# Minibinder substitutions against a halobacterial CARDB domain-containing protein

The target was a CARDB domain-containing protein from Halobacteria.

Target sequence: MAGTGTPTDERCNVSFEEVTSSSVIEITQVVENNGALEVSYEANQTVNTVELTVGSQAMNTNQPVPKGTHVISIPTDQLENGSVTLRANNPENQTLAEYRINTTNCTEKG

Starting binder sequence: MSLEEVRRRLLELVRRVEGEPVAFDFEVEGYPLRLELRRISKNERHLYIYFGNNVMRIIFDRRGLSDEELAEKIRRSYERFVNAYLRR

Predicted structure:
């Protein structure tokens, strides 16, 4: 549960949970940093695509991700919608692993 | 590039996508970028921003929007990306 955010009223809080049980990727940390959501993960095998989705926006790797430690981030103003997922997909676009990421107080206001 | 030129180029992208996927290459703050717009369905457009080994996808609903209004929405999303990622 290393992805839990700070408990103060004024800070962005993040947590995550597995939607599908899988050893393909494992989230190790989620933070909001400078208007972007950053997700650190361990890939336990080569993964064709890792996709971080926030509302109507998504950040995708566009080349296979090798085994090892990686970070994927997405600049976004849609964290308040609360719909955030991380997915690992095979070449046929089938989801091998999926995490739901929960955020509170992570709104970037202009 | 002026605000008017940015808007005009994005409007051209919006108009052209009705026929085929359209992509343009830029350089912003020394970083090469590619913007690609795709028509997914009658009312759904996807903007792809390619940079390095990543691509950001942004979904737009064009229902009830003029070409100019859609282009402006695309411009705002693009500027947010640039400001958050490239001009920090």
């Amino acid at each position: 549960m290393a992805g839990t955010g700070t408990p103060t009223d004024e800070r962005c809080n993040v947590s995550f949970e597995e939607v599908t049980s899988s050893s393909v990727i494992e989230i190790t940390q989620v933070v909001e940093n400078n208007g972007a959501l950053e997700v650190s993960y361990e890939a336990n095998q080569t993964v064709n695509t890792v996709e971080l989705t926030v509302g109507s926006q998504a950040m995708n790797t566009n080349q296979p991700v090798p085994k090892g430690t990686h970070v994927i981030s997405i600049p976004t103003d849609q964290l308040e919608n609360g719909s955030v997922t991380l997915r690992a997909n095979n070449p046929e676009n089938q989801t091998l692993a999926e995490y739901r990421i929960n955020t509170t107080n992570c709104t970037e206001k202009g | 590039m002026s605000l008017e030129e940015v808007r005009r180029r994005l409007l051209e992208l919006v108009r052209r996508v009705e026929g085929e996927p359209v992509a343009f290459d830029f350089e912003v703050e020394g970083y090469p970028l590619r913007l690609e717009l795709r028509r997914i369905s009658k009312n759904e457009r996807h903007l792809y921003i390619y940079f390095g080994n990543n691509v950001m996808r942004i979904i737009f609903d064009r229902r009830g929007l003029s070409d100019e209004e859609l282009a402006e929405k695309i411009r705002r999303s693009y500027e947010r990306f640039v400001n958050a990622y490239l001009r920090r």

All structures and effects on binding were computed, not measured, with each outcome reflecting how a structure prediction model rated the interface.

## The pairing strand and its neighbours

Trial 1 combined I58R and R88M. Binder I58, on strand 4, lay against target Q57, while the C-terminal R88 had no consistent partner. Predicted affinity was essentially unchanged, and the starting binder remained the parent sequence. R58 kept the contact and added target Q78 and a salt bridge to target D77, while M88 stayed free. Lost packing, of binder M56 on target I74 and binder A84 on target P75, may have offset the additions.

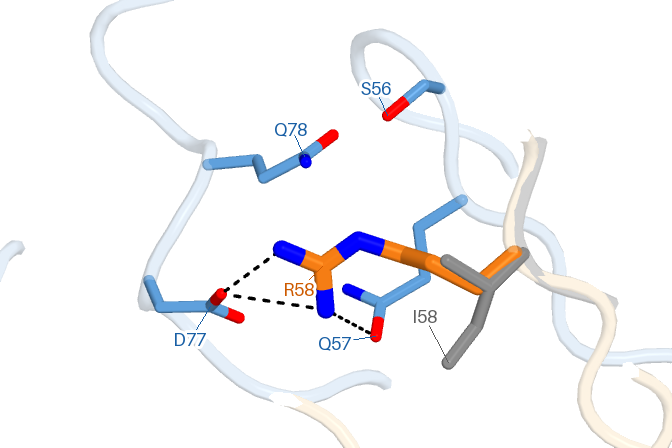
I58R beside target S56, Q57, D77 and Q78, with the old side chain in gray, the new one in orange and target residues in blue. Throughout, dashed lines are the polar contacts of just the one model drawn; the description keeps to bonds found in a majority of the models.

Trial 2 made V55I on strand 4, where valine touched target N60 and shared a backbone hydrogen bond with it. The substitution was predicted to be neutral and was not kept. Isoleucine retained the bond and leaned on target N62 instead, probably an even exchange between two β-branched residues suited to strands.

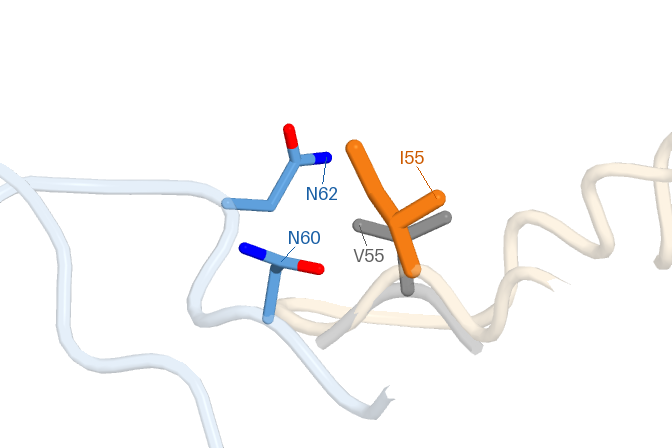
V55I with target N60 and N62.

Trial 3 paired F51L on strand 3 with I58V. Binder F51 had rested on target M59, and I58 on target Q57. Predicted affinity fell. V58 held its contact, but L51 did not, and although binder F81 now reached target M59, binder Y85 lost both that residue and a hydrogen bond to target S73. Smaller side chains may have loosened the packing, though neither substitution was tested alone.

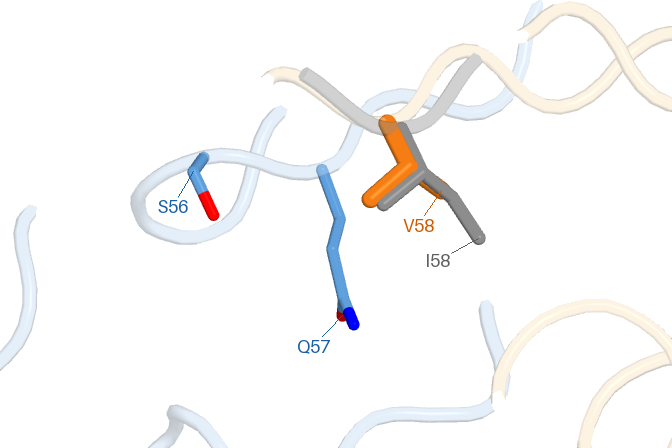
I58V with target S56 and Q57.

Trial 4 introduced Y50F at a strand 3 position that only grazed target N62. There was no appreciable predicted change, and the parent sequence stood. Phenylalanine was equally peripheral, suggesting that the hydroxyl contributed little.

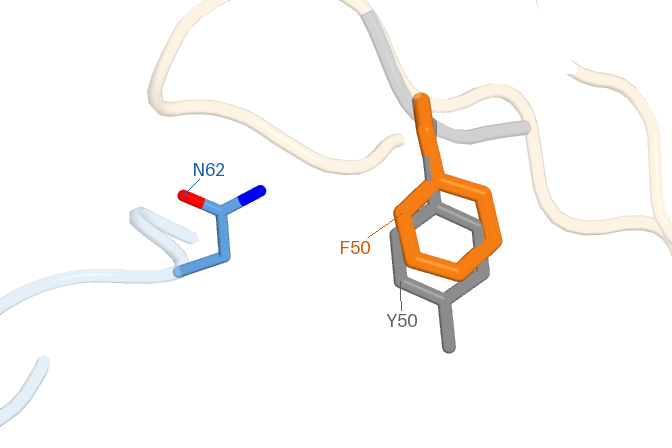
Y50F near target N62.

Trial 5 combined R57Y and F81S. Binder R57 paired through its backbone with target A58, and F81, on helix 2, sat against target P75. Together they were predicted to be neutral and were set aside. Y57 kept the backbone bond and added packing on target A58, whereas S81 scarcely reached the proline and binder Y85 lost a hydrogen bond to target S73. A gain and a loss may have cancelled.

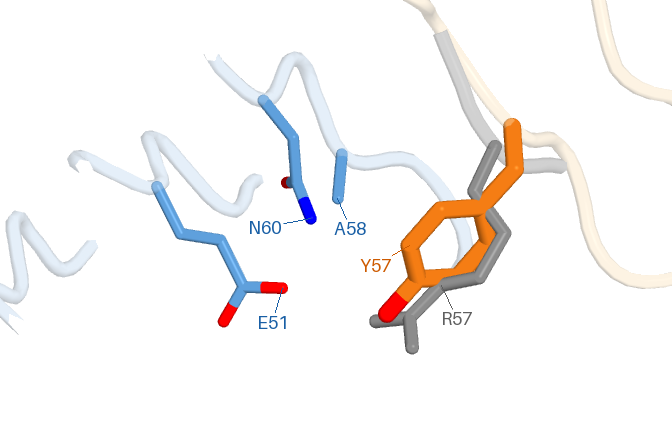
R57Y with target E51, A58 and N60.

## The end of helix 2

Trial 6 reversed the charge of the binder's terminal side chain with R88E, at a position lacking any stable target contact. Predicted affinity held level, so arginine stayed. Glutamate found no partner either, which probably explains why the charge mattered little.

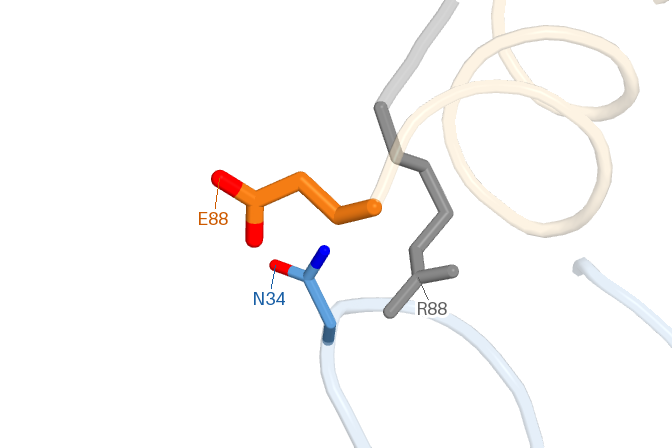
R88E near target N34.

Trial 7 made L86I on helix 2, where leucine had no lasting contact with the target. This brought a predicted gain, and L86I entered the parent sequence. Isoleucine also stayed off the target, and binder F51 lost its packing on target M59, so the contacts do not explain the result. A subtle repositioning of the helix is one possibility.

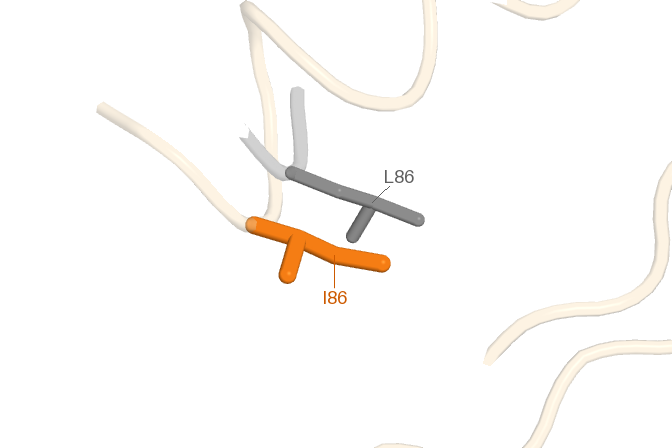
L86I, with no target residue close enough to be drawn.

## Strand 4 and the face of helix 2

Trial 8 tested I58M, replacing the isoleucine that lay against target Q57. The substitution was predicted to be neutral and was not retained. Methionine only brushed target S56 and Q57. Binder R80 and A84 lost packing around target P75, while F51 regained target M59. Close packing at binder position 58 appeared dispensable.

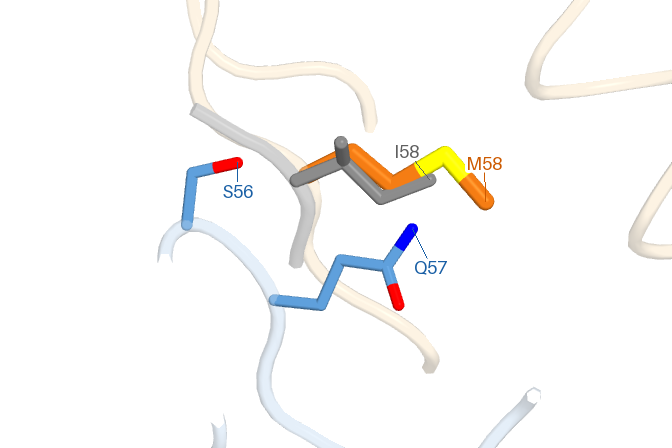
I58M with target S56 and Q57.

Trial 9 placed R57P in strand 4, at the backbone hydrogen bond to target A58. Predicted affinity fell sharply, and the binder could not be placed on the target with confidence. Proline lacks an amide hydrogen and restricts the backbone, so it probably disrupted the pairing between the two proteins' strands.

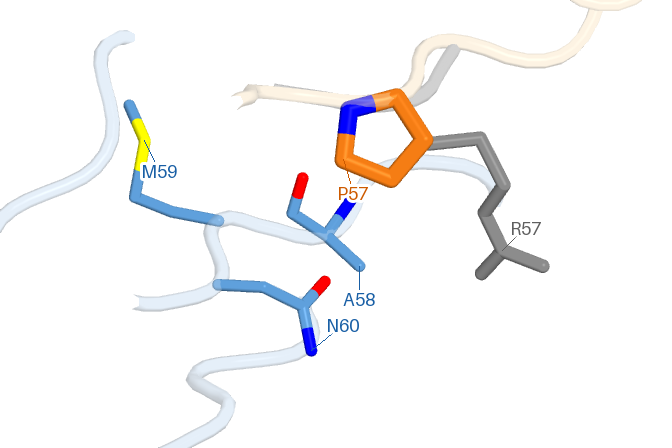
R57P laid onto the parent's pose, with target A58, M59 and N60.

Trial 10 combined R80E and Y85R on helix 2. Binder R80 had contacted target P75, T76 and D77, forming a salt bridge with the aspartate. Binder Y85 had nestled against target M59, S73 and P75, hydrogen bonding to S73 and to the backbone at S73 and I74. The result was a predicted loss. E80 put a negative charge beside target D77, and R85 kept only the packing on target P75 and the bond to the S73 backbone. Repulsion and the missing aromatic ring could each have contributed.

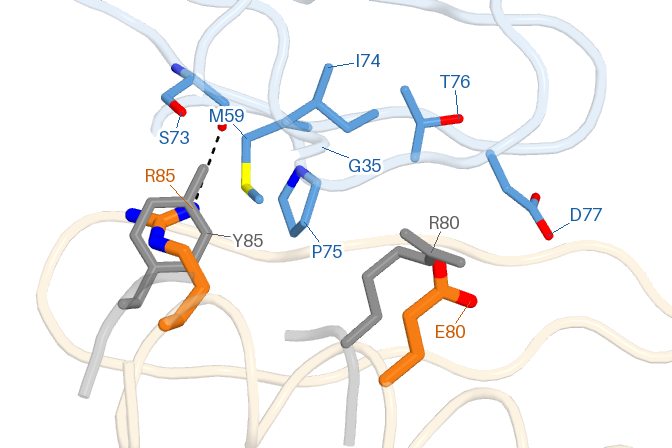
Y85R and R80E with target residues including M59, S73, P75 and D77.

Trial 11 made R57L, again at the binder residue whose backbone paired with target A58. It was predicted to be deleterious. The backbone bond survived, leaving no explanation in the contacts. Since tyrosine had been tolerated alongside F81S, loss of the positive charge alone seems an incomplete explanation.

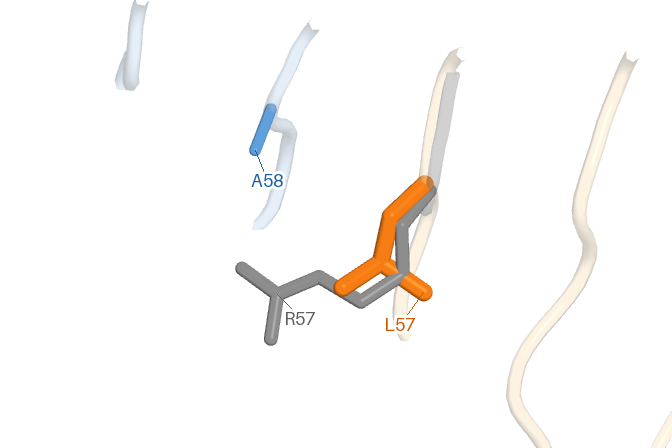
R57L with target A58.

Trial 12 introduced V55P where the binder's valine touched target N60 and bonded to its backbone. A large predicted loss followed, with no reliable bound arrangement. Isoleucine had been tolerated here, so the likely cause was proline's incompatibility with regular strand pairing.

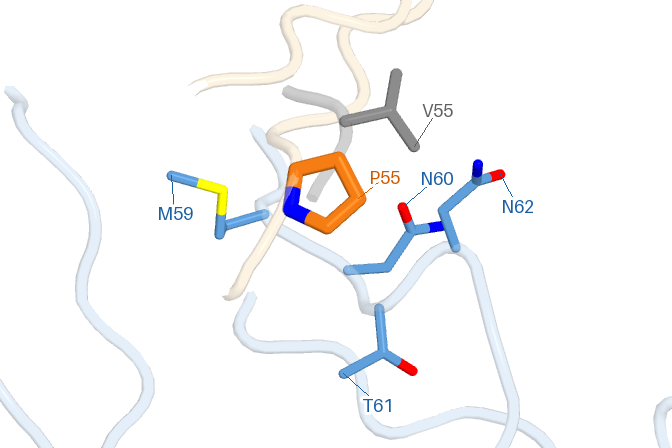
V55P with target M59, N60, T61 and N62.

Trial 13 paired M56A with A84S. Binder M56 spanned target Q57, M59, I74 and P75 from strand 4, while A84 met P75 from helix 2. Predicted affinity fell steeply. A56 reached only target M59, and S84 just skimmed target N34 and G35. Binder G52 also lost its hydrogen bond to target N62, and N54 its packing on target M59. Removing methionine plausibly hollowed out the centre of the interface, although A84S may have shared responsibility.

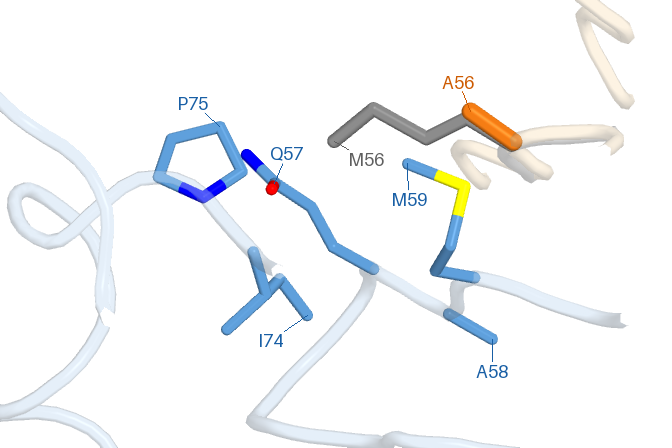
M56A with target Q57, A58, M59, I74 and P75.

## The loop before strand 4 and the helices

Trial 14 made N53L in the loop. Binder N53 paired with the backbone of target N62 and both touched and hydrogen bonded to target Q63. Predicted affinity rose, and N53L joined L86I in the parent sequence. Leucine kept the backbone bond and the packing but gave up the bond to Q63, while binder M56 and R80 shed some contacts. Nonpolar packing along the glutamine may suit this site, though the contacts offer no clear reason.

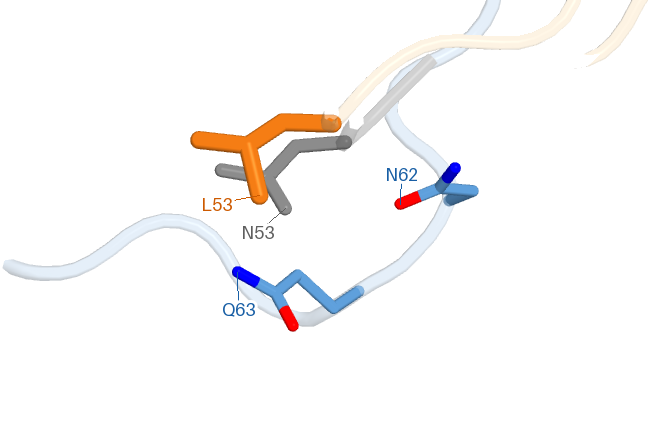
N53L with target N62 and Q63.

Trial 15 combined F51H and R80K. In this parent, binder F51 had no persistent target contact and R80 lay against target D77. The pair was predicted to be strongly deleterious. H51 remained off the target and K80 touched target P75, T76 and D77, but binder G52 lost its hydrogen bond to target N62. Histidine may have unsettled the adjoining loop, or lysine may have been a poor substitute for arginine; the trial could not separate these.

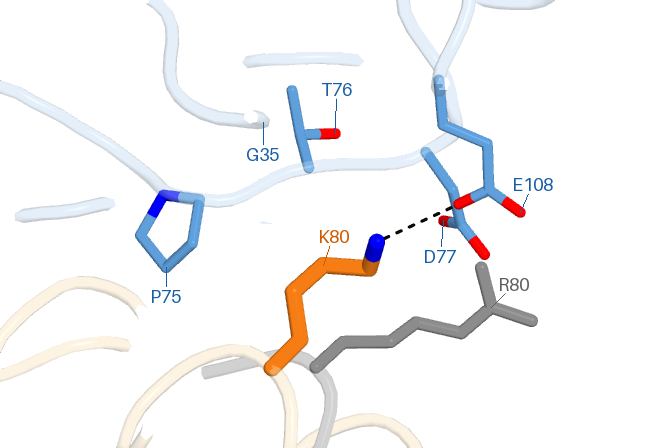
R80K with target G35, P75, T76, D77 and E108.

Trial 16 put L3D into helix 1, at a binder position away from the target. Predicted affinity dropped. Aspartate made no target contact either, and binder M56 and R80 actually regained packing along target I74 to T76. With no explanation at the interface, the charge may have disturbed the binder's own fold.

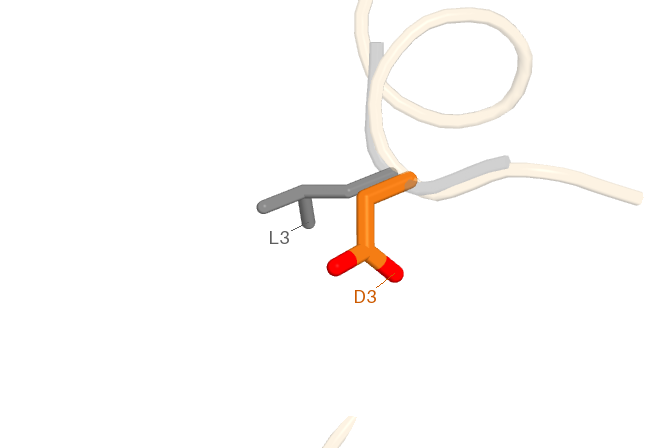
L3D, with no target residue near enough to show.

Trial 17 tested R88K at the binder's C terminus, where arginine lightly brushed target N34. Predicted affinity stayed about the same, and the parent sequence was kept. Lysine settled more closely against that asparagine, but contact from a probably mobile chain end seemed to count for little.

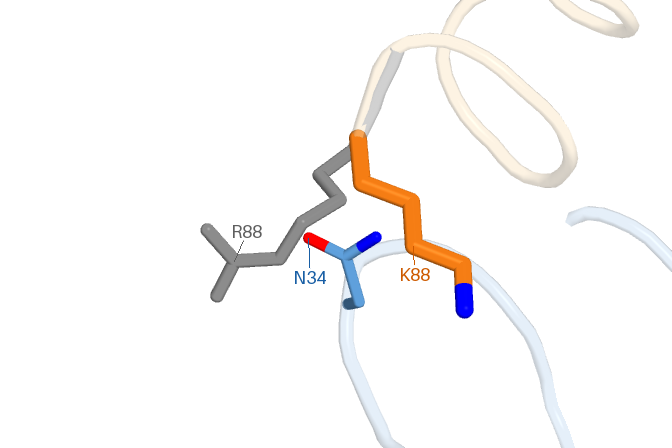
R88K with target N34.

Trial 18 combined I74Q and A84V on helix 2. Binder I74 had no regular target partner, and A84 barely reached target N34. The pair was predicted to be beneficial, and both were kept. Q74 stayed out of the interface, whereas V84 fitted against target G35 and A36. These small residues plausibly left room for a larger nonpolar side chain, although valine's contribution was not isolated.

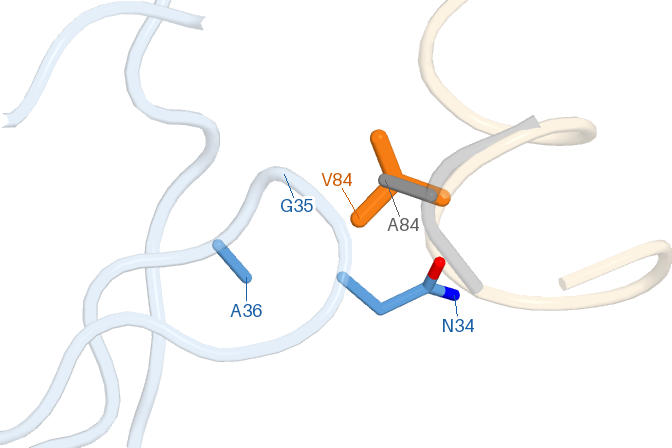
A84V with target N34, G35 and A36.

## The whole interface

The best design carried N53L, I74Q, A84V and L86I. Its predicted affinity was far above that of the starting binder, and its interface was modelled with confidence.

Final binder sequence: MSLEEVRRRLLELVRRVEGEPVAFDFEVEGYPLRLELRRISKNERHLYIYFGLNVMRIIFDRRGLSDEELAEKQRRSYERFVNVYIRR

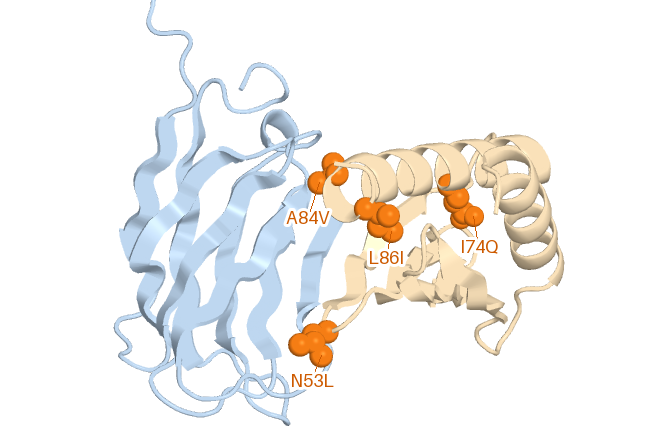
The final complex, with the target in pale blue, the binder in pale orange and side chains that differ from the start as orange spheres.

The predictions favored a binder strand whose backbone at positions 53, 55, 57 and 59 paired with target N62, N60, A58 and S56, respectively. Leucine was preferred to asparagine at 53, valine or isoleucine suited 55, arginine outperformed leucine at 57, and 58 accepted several long side chains.

Beside this strand, the favored designs covered target M59 and P75 with a long hydrophobic residue at 56 and a tyrosine at 85, which also hydrogen bonded to target S73. The best placed arginine at 80 opposite target D77 and valine at 84 against target G35 and A36. The evidence for these four positions came from paired substitutions. Binder position 88 was permissive, even though its arginine formed a salt bridge with target E38 in the final model.

The predictions argued against proline in the pairing strand and aspartate at binder position 3. Less directly, they disfavored shrinking binder M56, replacing the aromatic F51 or Y85, and placing a negative charge beside target D77.